The target is a bacterial type II toxin-antitoxin system HicB family antitoxin.

Target sequence: MILDIIVKKTDDGFTAEIPSLKGCESWAHDEETVLDKILEIASFYLKIDTLKKLKLDKARVSKNKSVYKLVVEKEFL

Starting nanobody, numbered sequentially along the chain: QVQLVESGGGLVQAEGSLRLSCLVSGDTSGAESVGWYRQAPGKQREFVARITKIGVEIYADSVRGRFTISKDNSKKTLYLQMGSLQPEDTAVYYCRLRLDDIYWGQGTQVTVSS

Structure prediction before any mutation:
Amino acid sequence: MILDIIVKKTDDGFTAEIPSLKGCESWAHDEETVLDKILEIASFYLKIDTLKKLKLDKARVSKNKSVYKLVVEKEFL
Amino acid sequence: QVQLVESGGGLVQAEGSLRLSCLVSGDTSGAESVGWYRQAPGKQREFVARITKIGVEIYADSVRGRFTISKDNSKKTLYLQMGSLQPEDTAVYYCRLRLDDIYWGQGTQVTVSS
């Protein structure tokens, strides 16, 4: 399963969302922090307590927007 | 205090493999993430891979499928297994820990000959 994480730079920080997970969004002052927050929220939505095999690939889309591909292996679902 | 010591760098031919190690010492309970960055001559330090607090592995697009990050908590060691190495992977590789502050190791040189 592959989910999109959309990270946008704003005037005062960064927002992150996972469009396929309703209401899965977060904000932080820096990109590393907002990404960590959204991954923690996603693990709660997906009910994953141990995430040894989750992988995230960064793909740069534009100056103020990054798209990450969150890969969730079936054996953890 | 927290210290990070990298090892395992060296000279390797293109398409070769190396395994980097980062020995972490000190009290790191509550660490948020641990990972690898690299810096080629004349370039900015760039992200390579990290493991988040909840265990998610994050890779730069340029190394996906070739590099694998892992850690062994019993040995307090972070690893970077590097495969299919190319000359553009030549850089000083730094271990990085995010806790209450950001901690860096001294770096280990990786040189990939064509």
């Amino acid at each position: 399963m592959i989910l999109d994480i959309i990270v946008k730079k704003t005037d005062d920080g960064f927002t992150a969302e996972i469009p396929s997970l309703k209401g899965c969004e977060s904000w932080a002052h820096d990109e590393e922090t907002v990404l960590d927050k959204i991954l923690e929220i996603a693990s709660f939505y997906l009910k994953i307590d141990t995430l040894k095999k989750l992988k995230l690939d960064k793909a740069r889309v534009s100056k103020n927007k990054s798209v990450y591909k969150l890969v969730v292996e079936k054996e953890f679902l | 205090q927290v210290q990070l010591v990298e090892s395992g760098g060296g000279l390797v031919q293109a398409e070769g493999s190396l395994r980097l190690s980062c020995l972490v010492s000190g009290d790191t309970s509550g660490a948020e993430s641990v990972g690898w960055y690299r810096q080629a001559p004349g370039k900015q330090r760039e992200f390579v891979a990290r493991i988040t607090k909840i265990g998610v592995e994050i890779y730069a697009d340029s190394v996906r499928g070739r590099f694998t990050i892992s850690k062994d908590n019993s040995k307090k060691t972070l690893y970077l297994q590097m495969g299919s190495l190319q000359p553009e992977d030549t850089a000083v590789y730094y271990c990085r820990l995010r806790l209450d502050d950001i901690y860096w190791g001294q770096g280990t040189q990786v040189t990939v000959s064509s």

All structures and binding outcomes here come from a computer model, and none has been measured experimentally.

## Candidate 1

What happens when G55Y puts an aromatic ring into the binder's CDR2 loop?

Result: Predicted affinity is lower than for the starting design. The model cannot place either nanobody on the target with confidence, so there are no reliable contacts to explain the difference. The starting design remains the incumbent, the best design so far.

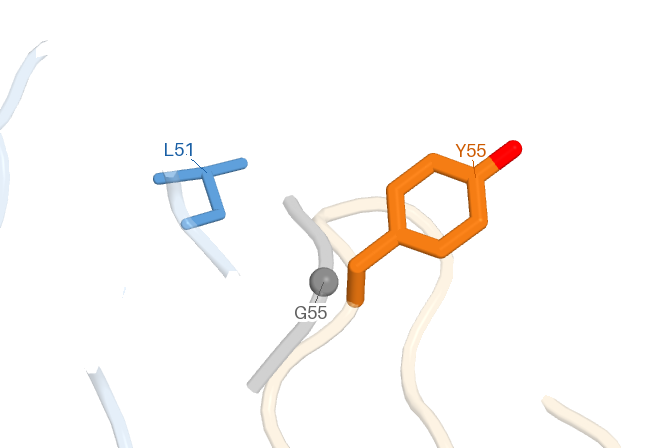
G55Y near target L51, with the old side chain in gray, the new one in orange and target residues in blue. Each close-up shows one of several predicted models, with close polar atoms joined by dashes; only those that persist from model to model count as bonds in the text.

## Candidate 2

How does G55Y fare together with R50L, which replaces a CDR2 arginine with leucine?

Result: The pair is predicted to weaken binding and is dropped. The binding mode is still uncertain, and the effect of losing the positive charge cannot be separated from that of adding the ring.

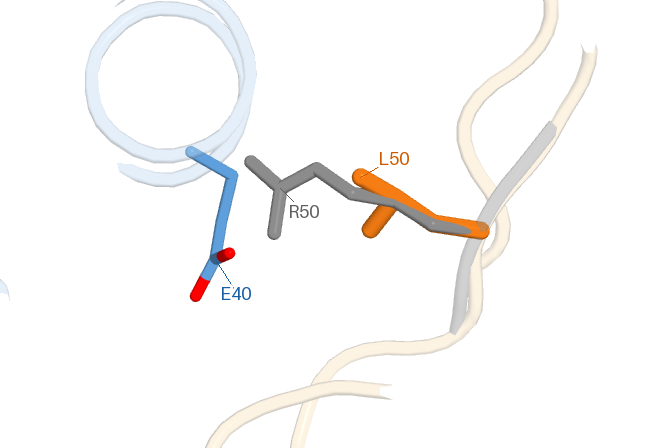
R50L near target E40, with the old binder laid onto the new pose.

## Candidate 3

What does R98T, a swap to a small polar residue in CDR3, do to the prediction?

Result: This candidate scores below the starting design, which stays in place. With no dependable pose before or after, the loss cannot be traced to a particular contact.

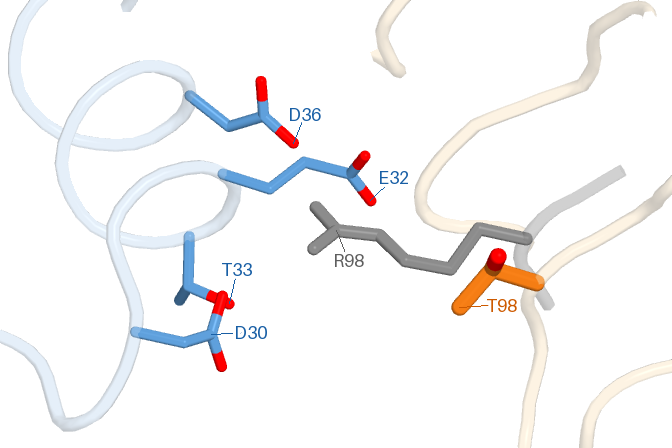
R98T with target D30, E32, T33 and D36.

## Candidate 4

What follows when I54K and G55E place opposite charges side by side in CDR2?

Result: Predicted affinity is higher, and this candidate becomes the incumbent. A confident pose appears where there was none. Binder K54 forms a salt bridge with target E40 on a helix, packs against target L51 and makes a backbone hydrogen bond with target K52. Binder E55 rests against target K52 and hydrogen bonds to the backbone of target K53.

The charges plausibly suit a spot where an acidic helix residue lies near a lysine-rich loop. Because the substitutions arrive together, neither can take the credit alone.

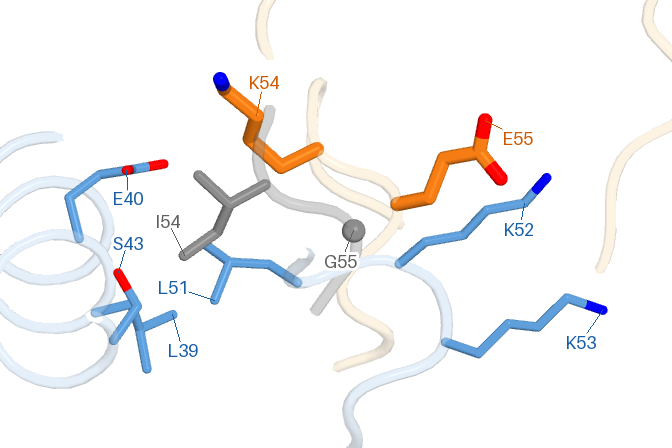
I54K and G55E with target L39, E40, S43, L51, K52 and K53.

## Candidate 5

How does the incumbent respond to R50N, a shorter, neutral side chain in CDR2?

Result: The substitution is predicted to be strongly deleterious and is discarded. Binder R50 lies against target E32 and forms a salt bridge with it, whereas the asparagine variant has no confident pose. Asparagine can donate hydrogen bonds, but it probably lacks the reach and charge this glutamate calls for.

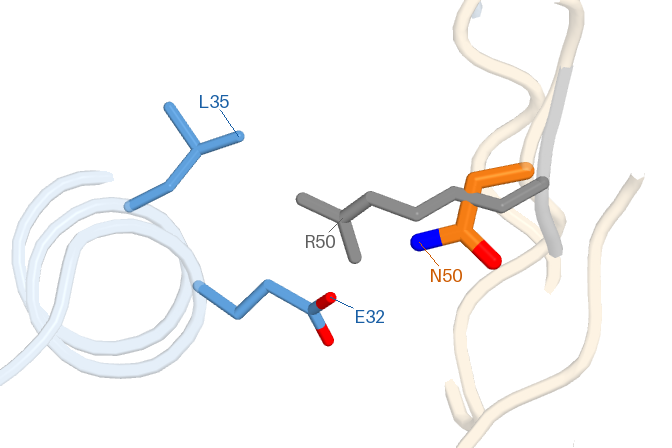
R50N with target E32 and L35, the variant laid onto the earlier design's pose.

## Candidate 6

What is the effect of R96H in CDR3?

Result: Predicted affinity is far lower, so R96 stays. This binder arginine makes a second salt bridge to target E32, and with histidine the model no longer settles on a pose. Histidine is shorter and mostly uncharged at neutral pH, which likely makes it a poor partner for the carboxylate.

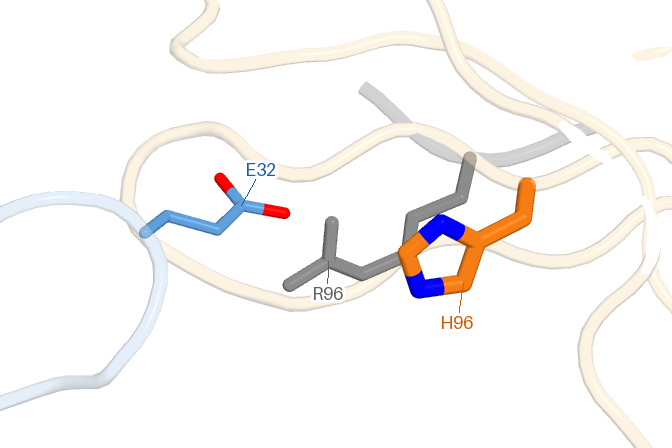
R96H beside target E32.

## Candidate 7

What comes of removing an acidic CDR3 side chain with D101G?

Result: The substitution is predicted to boost binding and is carried forward. Neither aspartate nor glycine touches the target consistently, so the contacts do not explain the gain. A change in loop flexibility or overall charge is possible, but that is conjecture.

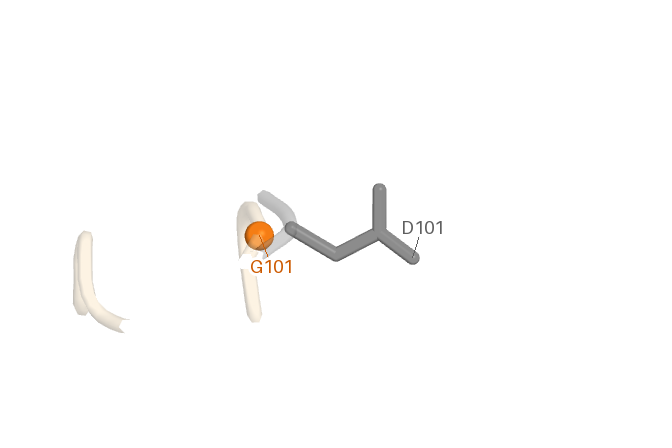
D101G, with no target residue close enough to be drawn.

## Candidate 8

How does Y59R, at the end of CDR2, compare with the incumbent?

Result: It scores above the incumbent and takes its place. Binder Y59 makes backbone hydrogen bonds with L56 and K58 on a target strand. Arginine keeps both and adds a salt bridge to target D57, which lies between them.

Elsewhere, binder I58 gains packing against target L35, and binder E32 no longer sits close to the like-charged target D36. The new ion pair is a likely reason for the gain, though these shifts may contribute.

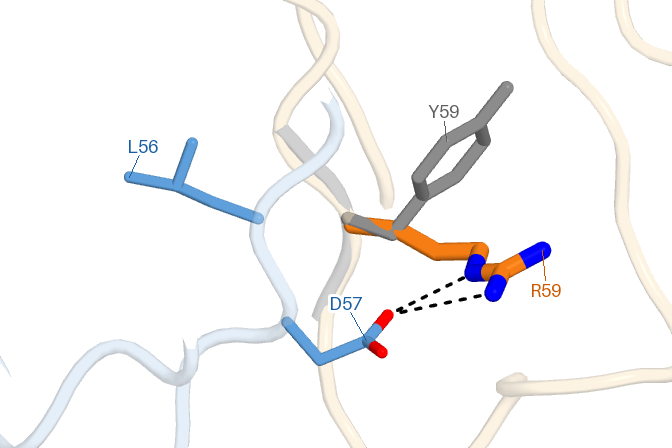
Y59R with target L56 and D57.

## Candidate 9

What happens when R59K exchanges one positive side chain for another?

Result: Lysine is predicted to diminish binding, and R59 is retained. The backbone bonds to target L56 and K58 survive, but the salt bridge to target D57 disappears. Binder E55 gains a salt bridge with target K52, and binder E57 trades packing on target K55 for a salt bridge, yet these do not make up the difference. Arginine's longer reach and broad guanidinium group seem to matter beyond charge alone.

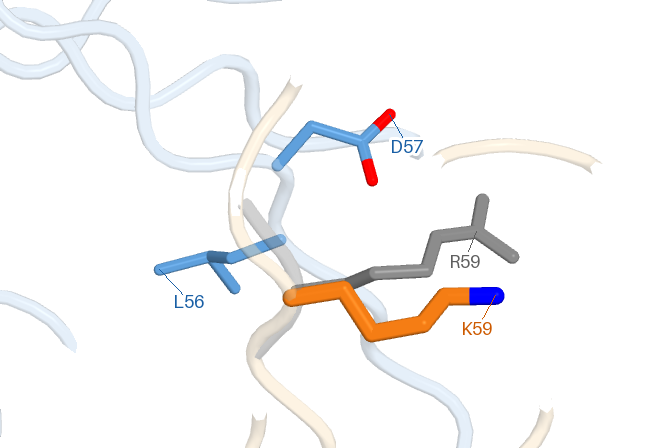
R59K with target L56 and D57.

## Candidate 10

What does reversing a CDR2 charge with R50E do?

Result: Predicted affinity is much lower, and the incumbent stands. Where binder R50 packs and pairs with target E32, glutamate makes no consistent contact, probably because the two acids repel.

The effects spread: binder S33 loses its hydrogen bond to target E32, binder R98 its salt bridge to target D30, and binder K54 its packing on target L51. Only a contact between binder V56 and target L56 is gained.

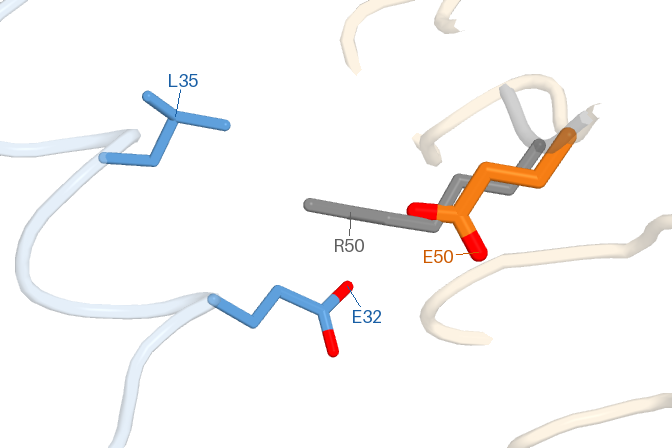
R50E with target E32 and L35.

## Candidate 11

How does the design fare with T52G, which strips a small side chain from CDR2?

Result: The substitution is predicted to be deleterious and is not kept. Binder T52 only grazes target D36, and glycine has no lasting contact. Binder E55 also loses its backbone hydrogen bond to target K53. This suggests that threonine helps hold the loop in shape, while glycine lets it loosen.

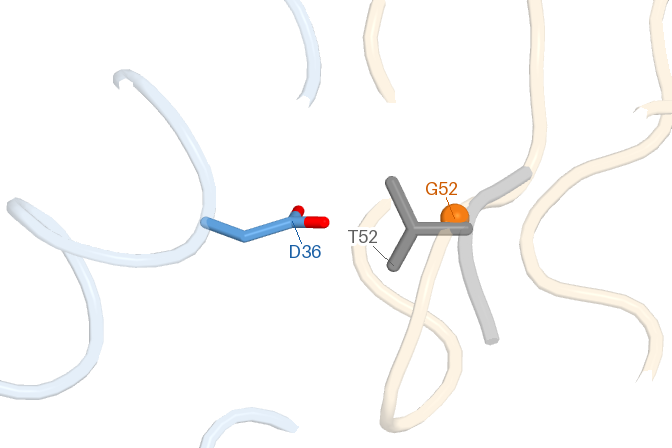
T52G near target D36.

## Candidate 12

What is the outcome of combining R50Y with R59K?

Result: The pair scores far below the incumbent and is set aside. Binder R50 and R59 normally form salt bridges with target E32 and D57, respectively, but this variant cannot be placed confidently. R59K alone costs less and preserves the pose, so the tyrosine probably adds to the damage. That fits the other losses at position 50, although R50Y is not tested alone.

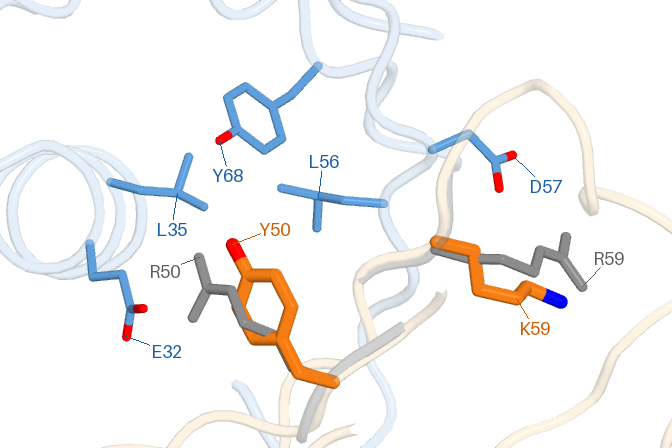
R50Y and R59K with target E32, L35, L56, D57 and Y68, the variant laid onto the earlier design's pose.

## Candidate 13

What does K54T, a shorter and uncharged residue in CDR2, change?

Result: Threonine is predicted to weaken binding, so K54 remains. Both residues pack against target L51, and the contacts in this comparison do not account for the loss. Binder K54 does pair with target E40 in candidate 4, so giving up a long, positive side chain near that acid is a possible cause.

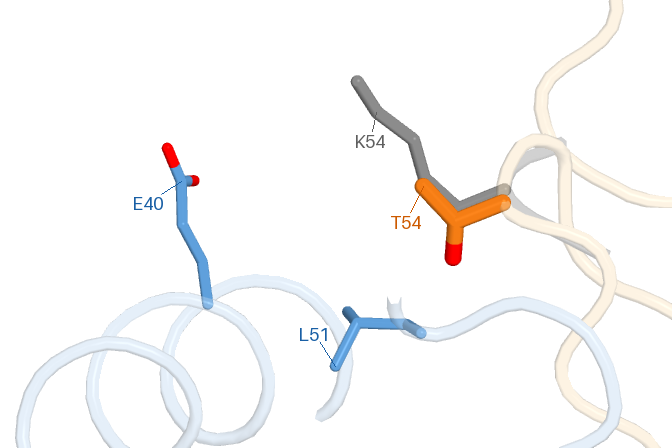
K54T with target E40 and L51.

## Candidate 14

What happens when K54I and R59Y return two CDR2 positions to their starting residues?

Result: Predicted affinity is sharply lower, and the incumbent is unchanged. With no reliable pose, there is no longer support for binder position 54 packing on target L51, or for position 59 bonding to target L56, D57 and K58. Y59 is compatible with a confident pose in candidate 4, which casts suspicion on the isoleucine, but the two effects are not separated here.

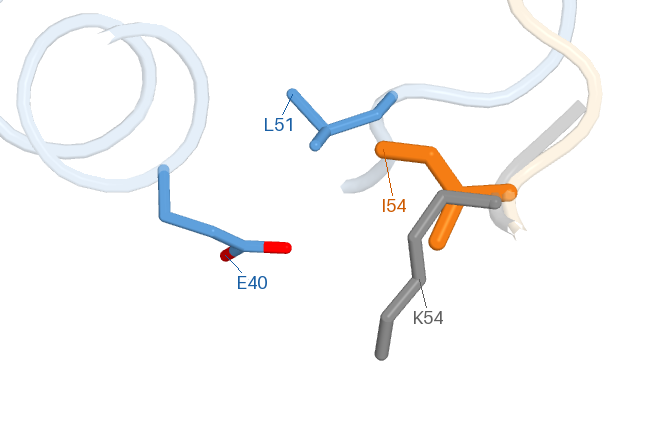
K54I with target E40 and L51, the variant laid onto the earlier design's pose.

## Candidate 15

How do K54I and E55L, two neighbouring hydrophobic substitutions, affect the design?

Result: Together they are predicted to diminish binding greatly, and neither is kept. In the incumbent, binder K54 lies against target L51, while binder E55 packs on target K52 and bonds to the backbone of target K53. The variant has no confident pose. Despite the target leucine nearby, this patch appears to prefer charged partners, though the share of each substitution is unknown.

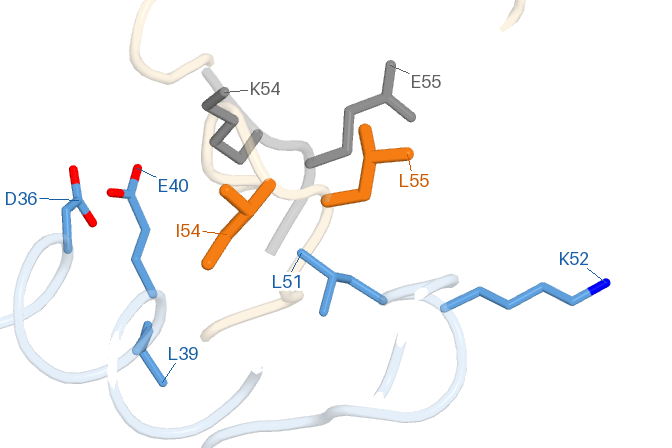
K54I and E55L with target D36, L39, E40, L51 and K52.

## Candidate 16

What is the effect of shortening a CDR2 acid with E57D?

Result: The substitution is predicted to be about neutral, and the incumbent holds its place. Both residues make backbone hydrogen bonds with target L54 and L56. Glutamate packs against target K55, whereas aspartate forms a salt bridge with it.

Binder E55 also gains a salt bridge to target K52, while binder E32 moves near the like-charged target D36. These changes may offset one another, so additional salt bridges need not raise predicted affinity.

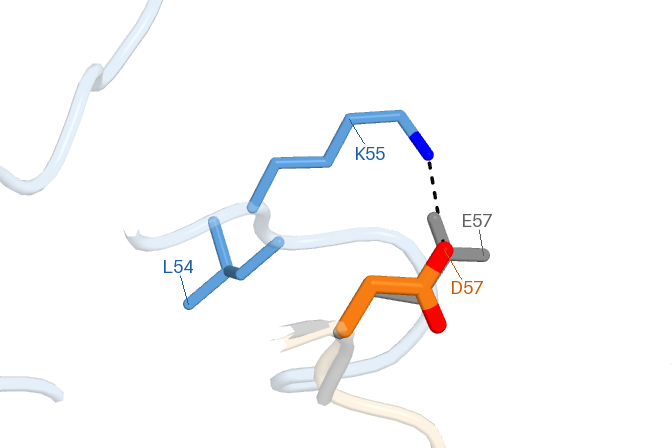
E57D with target L54 and K55.

## Candidate 17

How does R98S, a small polar residue in CDR3, compare with the incumbent?

Result: Serine is predicted to weaken binding severely, and R98 stays. This binder arginine forms salt bridges with target D30 and E32 and also packs against the latter. With serine, the pose becomes uncertain. A short, neutral side chain presumably cannot span the two acids, which is also consistent with the earlier loss from R98T.

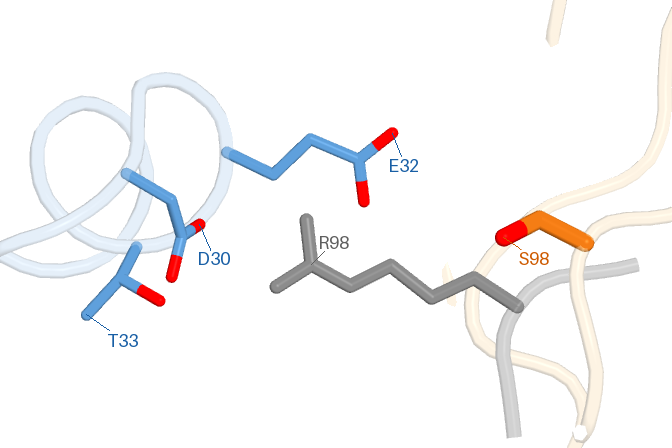
R98S with target D30, E32 and T33.

## Candidate 18

What happens when E57F replaces a CDR2 acid with an aromatic ring?

Result: Predicted affinity is higher, and this candidate becomes the incumbent. The backbone bonds to target L54 and L56 persist, while side-chain packing moves from target K55 to target K53. The gain comes even though binder E32 again approaches target D36.

Lysine has a long hydrocarbon stem, which may give the ring a good surface to lie on. Together with the neutral outcome of E57D, this suggests that packing is worth more here than a complementary charge.

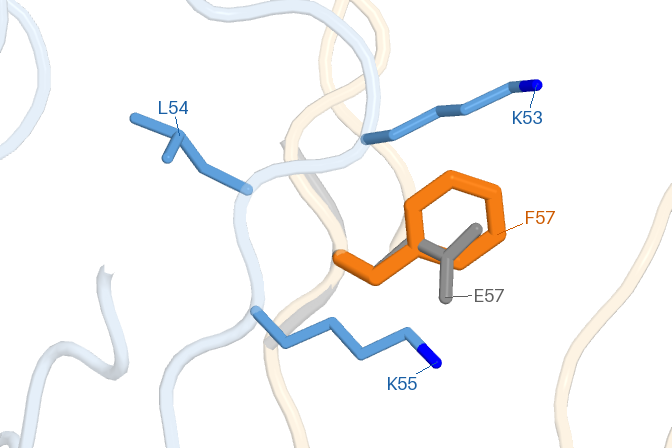
E57F with target K53, L54 and K55.

## The best design

Candidate 18 is the best design overall. It carries I54K, G55E, E57F, Y59R and D101G, has a confidently modelled interface, and scores far above the starting nanobody.

Final sequence: QVQLVESGGGLVQAEGSLRLSCLVSGDTSGAESVGWYRQAPGKQREFVARITKKEVFIRADSVRGRFTISKDNSKKTLYLQMGSLQPEDTAVYYCRLRLDGIYWGQGTQVTVSS

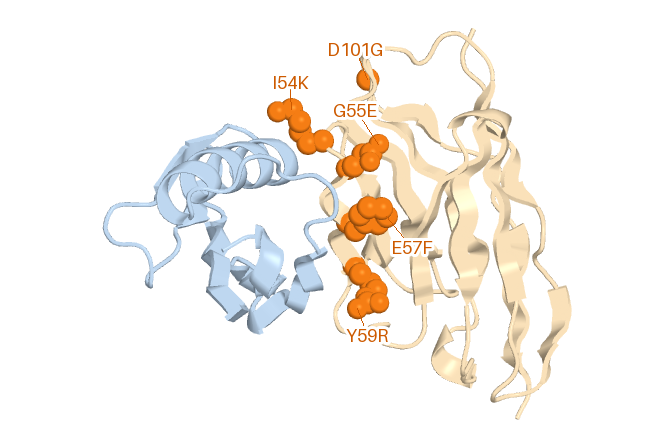
The final complex, with the target in pale blue, the binder in pale orange and the side chains that differ from the start as orange spheres.

## What this target wants

The predictions favor long, positive side chains around target D30 and E32. Binder R50, R96 and R98 all pair with target E32, R98 also reaches target D30, and binder S33 adds a hydrogen bond. Every replacement tried at these arginines gives lower predicted affinity.

They also favor a CDR2 that runs along target residues 53 to 58, held by backbone hydrogen bonds from binder positions 55, 57 and 59. The preferred side chains are lysine at binder 54 for target E40 and L51, glutamate at 55 for target K52 (supported only by paired substitutions), phenylalanine at 57 against target K53, and arginine at 59 for target D57.

Hydrophobic packing accompanies these contacts, with binder V56 on target L39, L51 and L54, and binder I58 on target L35, L56 and Y68. From the framework, binder F47, D61 and R64 meet target residues 57 to 59. None of these binder positions is varied, so their importance is inferred from the model alone. Glycine at binder 101 is favored without any steady contact.

The predictions argue against removing or reversing the positive charges facing target E32, making binder 54 and 55 both hydrophobic, reducing binder T52 to glycine, and treating lysine as an equal substitute for arginine at binder 59.